The target is the E3 ubiquitin-protein ligase Ufd4 from Acropora.

Target sequence: MNPLRTGIIRATRSSDERGTARLILENELEGGIVNTTMARSYSWWCVDLTENYVLYLTHYTLRHGQQHRSSFLSNWRLEGSVDGCKWTTLKNHRNDCGLANCETNSIYCTCTWAIDNHCNAFRYFRILQTGKNSSGRLGICLSGIELYGMLVEIDS

Starting minibinder: MNIDDILTPKRRETVLEIMAEGRIPRDEDGEPIGKPLLTFKKGDDEPVIREPIKNPDALRRRARRR

Predicted complex (target, then binder):
Amino acid sequence: MNPLRTGIIRATRSSDERGTARLILENELEGGIVNTTMARSYSWWCVDLTENYVLYLTHYTLRHGQQHRSSFLSNWRLEGSVDGCKWTTLKNHRNDCGLANCETNSIYCTCTWAIDNHCNAFRYFRILQTGKNSSGRLGICLSGIELYGMLVEIDS
Amino acid sequence: MNIDDILTPKRRETVLEIMAEGRIPRDEDGEPIGKPLLTFKKGDDEPVIREPIKNPDALRRRARRR
């Protein structure tokens, strides 16, 4: 059996305005979906690989949370954690235009980044908004995340 | 079980060597399409290395654009 297909990745977020935290894990989206937190300072969105896995992250992809080309996440940190409490910054994004400048042939814009810290493995990965989005507003609008790297399974 | 029980300094070094020698596979568009799965048995410093696992979601999104 494929371990990744049997692993259940969990998603949580700081608040709910539209959609759900778990929708960020969906492969395909129908048009018209909007997936966003409330417009609050220090909004966050977290994925948990569960107790069976840790990942040495090398790259990650985000998918914008709506078809409309506005309110792109622009100021955030990607963070990793082994316990969900103490967080390590993996990449700092300041006025990052990757999602806004995507060459869109897709219903929803995407962008992929390499990260700076790949010497440690983590169970939890979090997007923490650190400043306003492309519309000058707070809140995180995302519909997808994909994590790449060296996956380590805990085996008894 | 915490990560320090699984990823001892020796095992961490081994993972980093594998990463430095084996690159993440990429599709024809340069997108990552798989990742090795390493499994350490309790007490062992040699992992069981499995074939890269393709990420069908990333590949499907790219294929639909083409």

Every structure and binding outcome described here is predicted by computation, not measured.

The first mutant, R65M in the binder's second helix, is predicted to be neutral. The arginine has no stable partner, and the methionine only grazes target N105. Binder R62 gains a hydrogen bond to the target's N27 backbone but also approaches the like charge of target R63, effects that may cancel. The starting design stays.

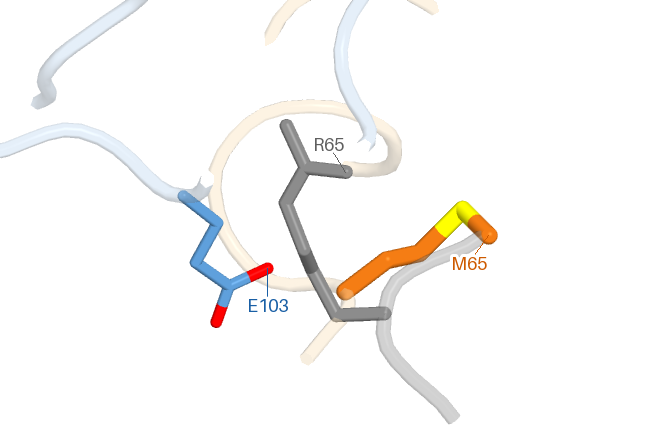
R65M near target E103, with the old binder laid onto the new pose (old side chain gray, new one orange, target residues blue). Throughout, dashed lines are the polar contacts of just the one model drawn; some don't hold up in repeat predictions, and the text doesn't count them.

K35I, in the binder's first strand, ranks far better and becomes the best design so far. The lysine lies against target L4 and hydrogen-bonds to the L147 backbone. Isoleucine gives up that bond, keeps L4 and adds target Y148. A branched hydrocarbon probably suits both the strand and these largely nonpolar neighbours. Binder I53, L59 and R60 also gain contacts with target P3, T61 and Y148, respectively.

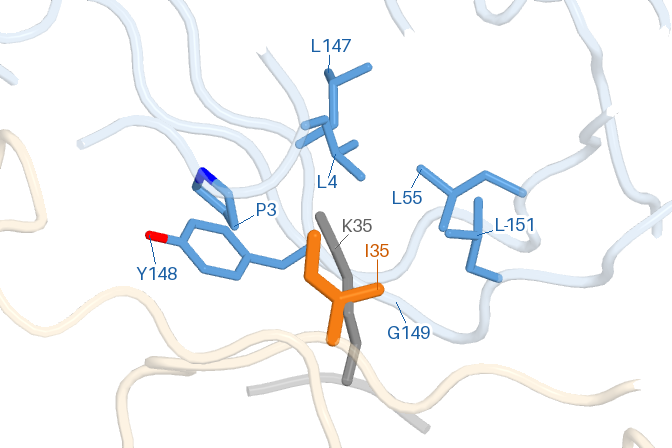
K35I among target P3, L4, L147, Y148 and L151.

Pairing R26V in a loop with R60A in the second helix leaves the ranking about the same, so neither is kept. Position 26 loses a faint contact with target H59. Alanine 60 cannot hydrogen-bond to target Y148 as arginine does and only skims T61, T110 and T112, suggesting that this bond is dispensable.

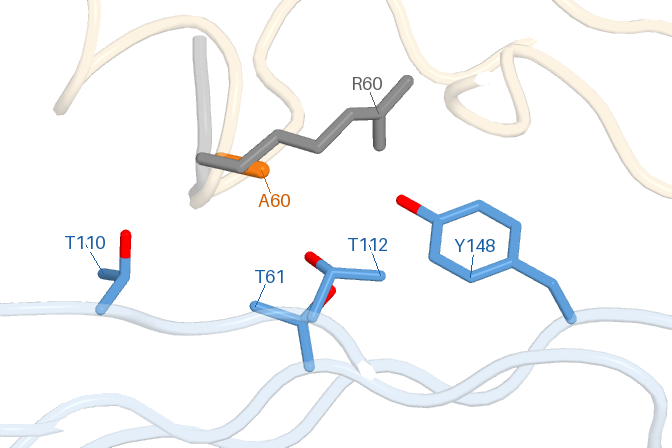
R60A beside target T61, T110, T112 and Y148.

The mutant with I3F and D57S ranks worse than the best design so far. In the N-terminal loop, phenylalanine retains target V54 and V82 but loses A121. In the second helix, serine hydrogen-bonds to target E146, which the aspartate only brushes, while binder N55 and L59 lose their bonds to E146. Either replacement could carry the cost.

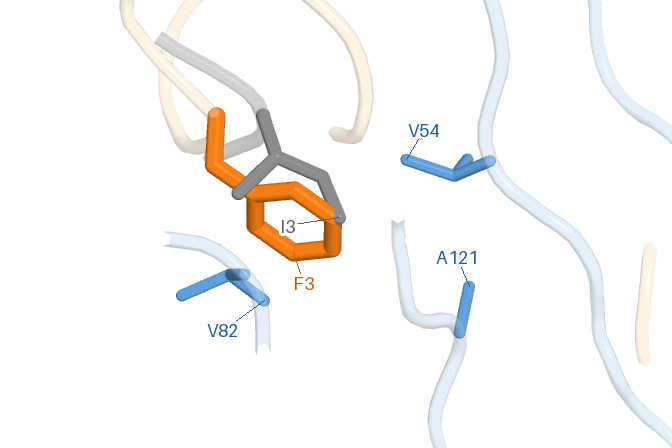
I3F with target V54, V82 and A121.

Together, the loop replacements E31A and P32K are predicted to be strongly deleterious. Binder E31 has only marginal contacts to lose, but P32 rests against target H59 and Y148, whereas lysine merely grazes T58. The pose shifts, and binder L59 leaves target T61 and R63. Losing a rigid proline against two aromatic rings is a plausible cause, though it is not isolated.

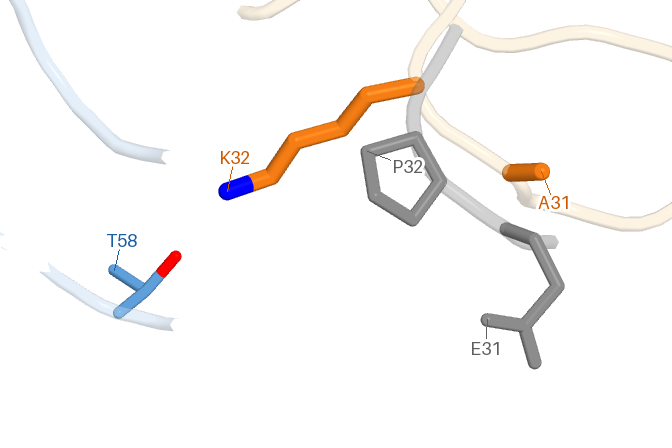
P32K and E31A near target T58, with the old binder laid onto the new pose.

I35R with L38F, both in the first strand, ranks far worse. Beforehand, I35 contacts target L4 and Y148, while L38 lies on target M150 and pairs its backbone with L151 and E153. The mutant cannot be placed reliably, so its contacts are unknown. Added charge or bulk may disrupt this strand pairing.

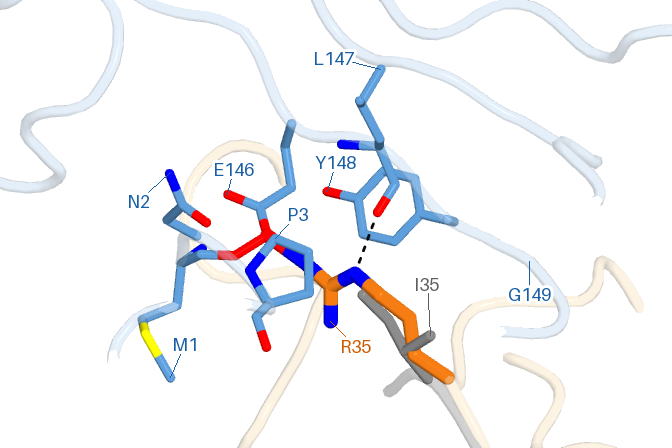
I35R near target P3, E146, L147 and Y148.

In the first helix, R12K makes no appreciable difference and is not carried forward. Arginine lightly touches target Y56, C119 and N120, and lysine reaches only Y56. With the charge preserved and the contacts so slight, there seems little to lose.

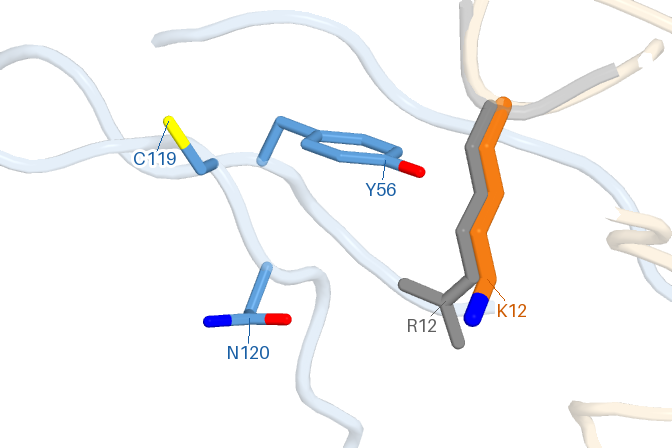
R12K beside target Y56, C119 and N120.

Two replacements in the second helix, L59R and A63R, are predicted to be deleterious as a pair. L59 nestles among target T61, R63, G144, I145 and E146, and A63 sits against target T110. Neither arginine finds a lasting partner, and the salt bridge from binder R62 to target E28 disappears. Long charged side chains probably fit this helix face poorly.

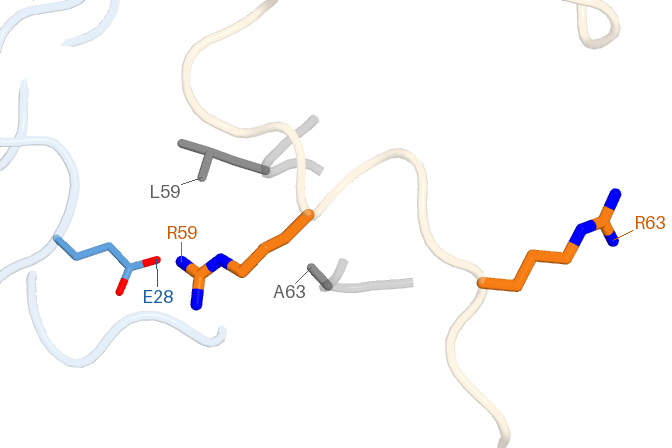
L59R and A63R near target E28, with the old binder laid onto the new pose.

L16E in the first helix, combined with I33T in a loop, ranks far worse. L16 covers target Y56 and C119, but glutamate holds neither, and the pose moves. Position 33 brushes target Y148 with either side chain, so the likelier cause is the charge introduced at a hydrophobic contact.

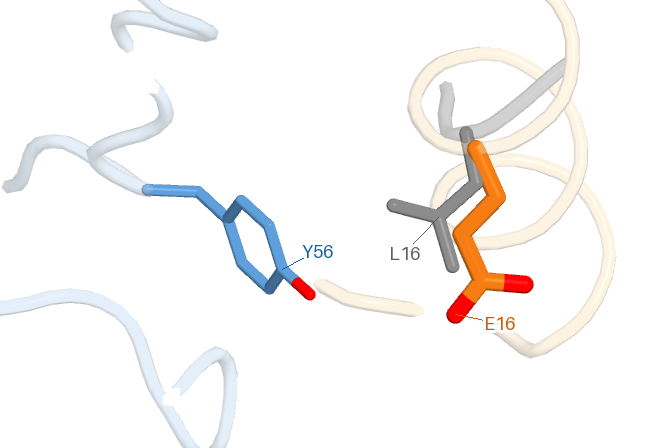
L16E near target Y56, with the old binder laid onto the new pose.

Combining I35R with the C-terminal R66K is predicted to be strongly deleterious. R35 keeps target L4 and gains a salt bridge to E146 and a hydrogen bond to the L147 backbone, but loses Y148. Binder N55 and L59 also lose their bonds to target E146. Position 66 only trades one glancing contact for another, so the new polar bonds appear to be a poor substitute for isoleucine's fit.

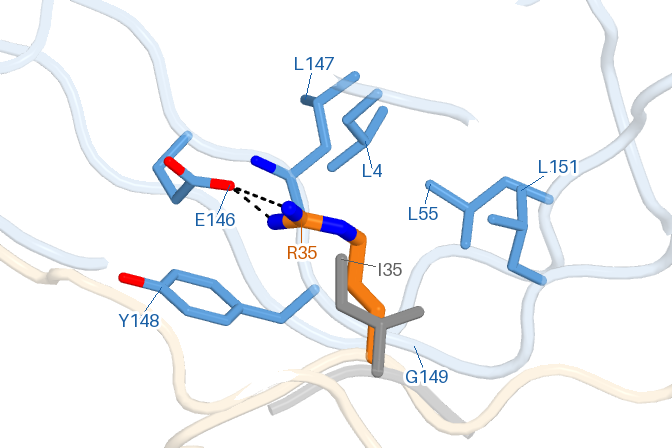
I35R among target L4, E146, L147 and Y148.

A mutant carrying F40R, just after the first strand, and L59Y, in the second helix, ranks far worse. It replaces the phenylalanine on target V152 and the leuc​ine enclosed by target T61, R63 and their neighbours. No trustworthy pose emerges, so the effect of charge at one site cannot be separated from that of bulk at the other.

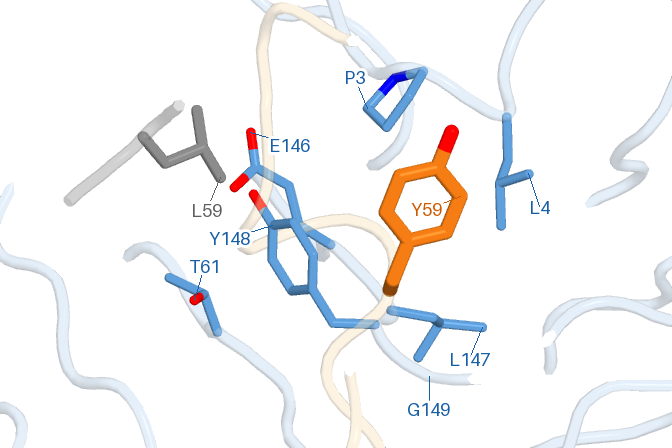
L59Y near target T61, E146 and Y148, with the mutant laid onto the earlier design's pose.

M19L with P36V is predicted to be beneficial, and both join K35I in the best design so far. In the first helix, leucine keeps methionine's contacts with target Y56, H118 and M150. In the first strand, valine supplies the backbone NH that proline lacks, and a hydrogen bond to target G149 joins the one to L151. Longer strand pairing is a reasonable explanation, although neither replacement is tested alone. Binder I6 and L7 also gain contact with target V54.

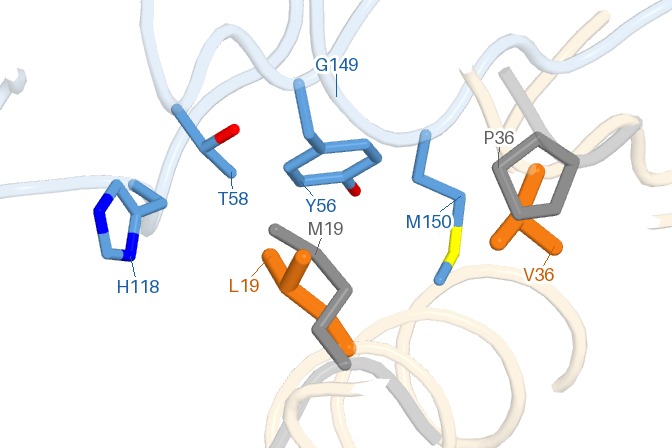
M19L and P36V with target Y56, H118, G149 and M150.

The strand replacements L37T and I53L together rank worse than this new design. Threonine still contacts target L151, though it offers less nonpolar surface. I53 sits firmly on target P3, whereas leucine only skims M1, N2 and P3. Binder I6 and L7 also leave target V54, so looser packing may explain the drop.

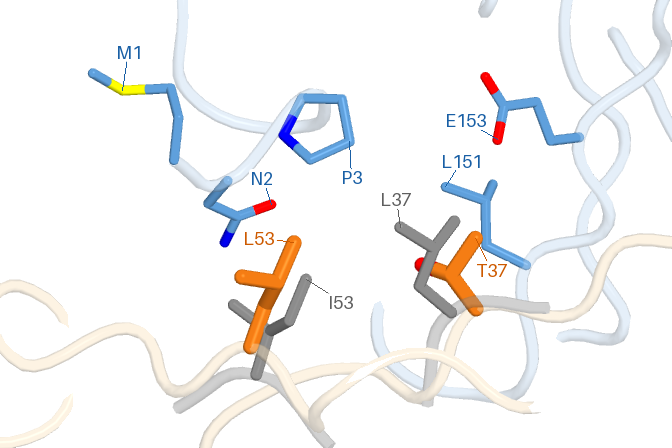
L37T and I53L with target M1, N2, P3, L151 and E153.

With L7Y in the N-terminal loop and V15W in the first helix, the design ranks far worse. Tyrosine abandons leucine's site on target V54, Y56 and V152 for V82, N120 and A121. Tryptophan retains target M150 but loses valine's contacts with Y56 and V152. The pose shifts, suggesting that the rings are too large for this patch.

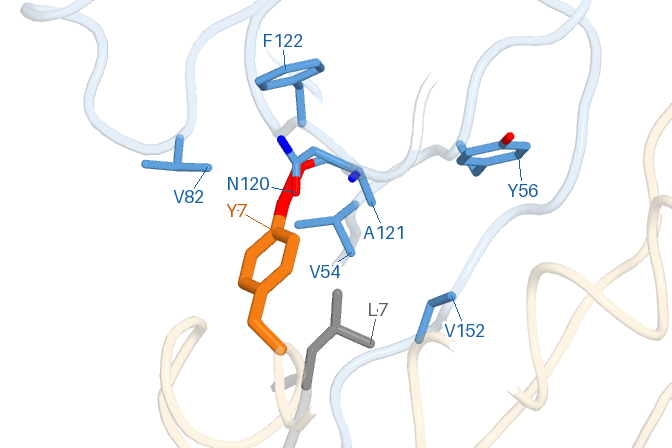
L7Y among target V54, Y56, V82, N120, A121 and V152.

R12K, now paired with the loop replacement E31K, is predicted to be deleterious. In the best design so far, R12 hydrogen-bonds to target N120 and the C119 backbone, while lysine only grazes Y56. Position 31 loses a slight contact with target T112. R12K alone is neutral in the earlier background, so either the arginine matters more here or the charge reversal contributes.

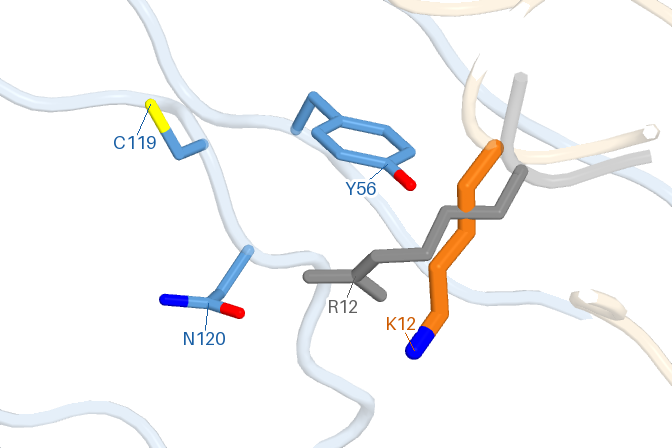
R12K with target Y56, C119 and N120.

Restoring two starting residues through I35K and V36P ranks far worse. I35 lies against target Y148, G149 and L151, and V36 pairs with the backbones of target G149 and L151. The mutant has no reliable pose, but the result fits a need for both a nonpolar side chain and a free backbone NH in this strand.

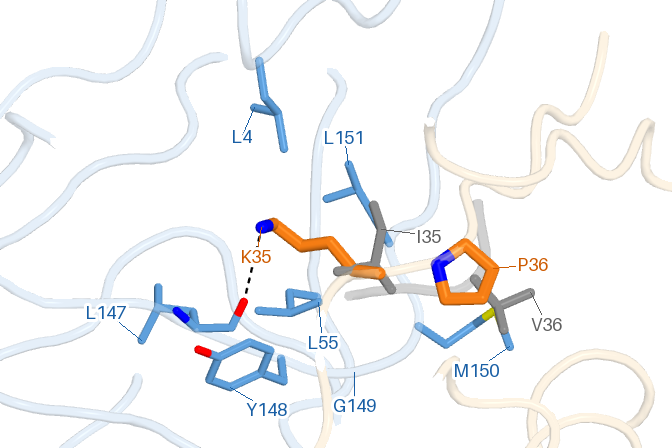
I35K and V36P beside target Y148, G149, M150 and L151.

I18L in the first helix with R50H in a loop ranks better, and both are kept. Position 18 contacts target M150 before and after, and position 50 has no stable target partner in either form. As the pose shifts, binder I24 gains target M150, L38 gains V152 and N55 hydrogen-bonds to Y148, while binder I6 and L7 lose V54 and V15 loses M150. Contacts at the replaced positions do not explain the gain.

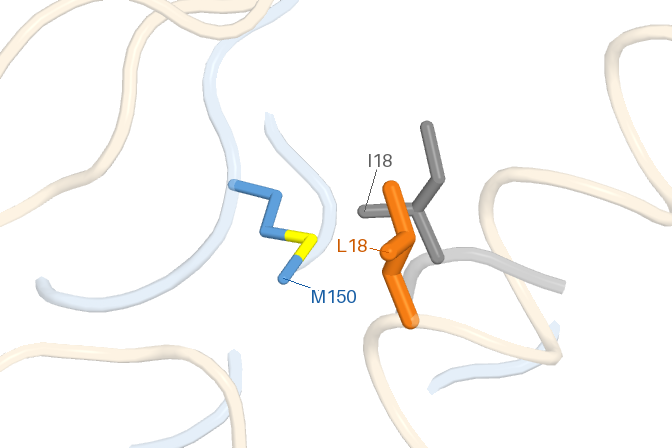
I18L against target M150.

The best design overall carries I18L, M19L, K35I, P36V and R50H. It ranks far better than the start, and its interface is predicted with confidence.

Final sequence: MNIDDILTPKRRETVLELLAEGRIPRDEDGEPIGIVLLTFKKGDDEPVIHEPIKNPDALRRRARRR

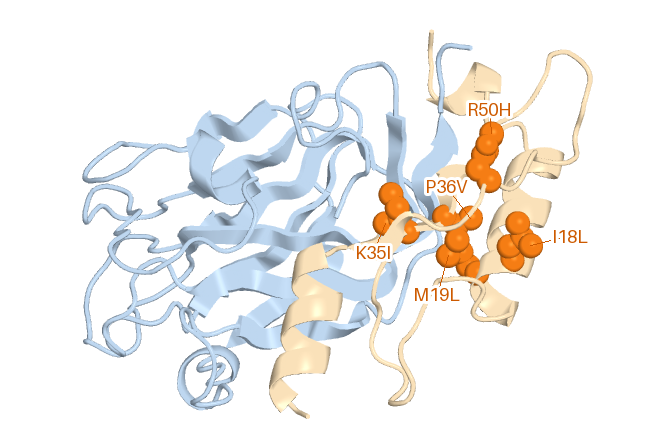
The final complex, with the target pale blue, the binder pale orange and side chains that differ from the start as orange spheres.

The predictions favor a binder strand that pairs with target G149, L151 and E153 through positions 36 and 38, with valine preferred to proline at 36. The clearest side-chain preference is isoleucine at 35, against target Y148 and L151. Designs with lysine or arginine there fare far worse, even when a salt bridge forms.

Beside the strand, they favor medium-sized aliphatic residues at binder 7, 15, 16, 18 and 19, covering target Y56, M150 and V152. Binder P32, F40 and I53 also appear worth keeping, though that evidence comes from paired replacements. The second helix ends up making salt bridges with target E28, R63, E103 and E146, yet adding arginines at binder 59 and 63 is unfavorable in the earlier pose. The changes to avoid are those that put charge or larger rings into fitted hydrophobic contacts, or that interrupt the strand's backbone pairing.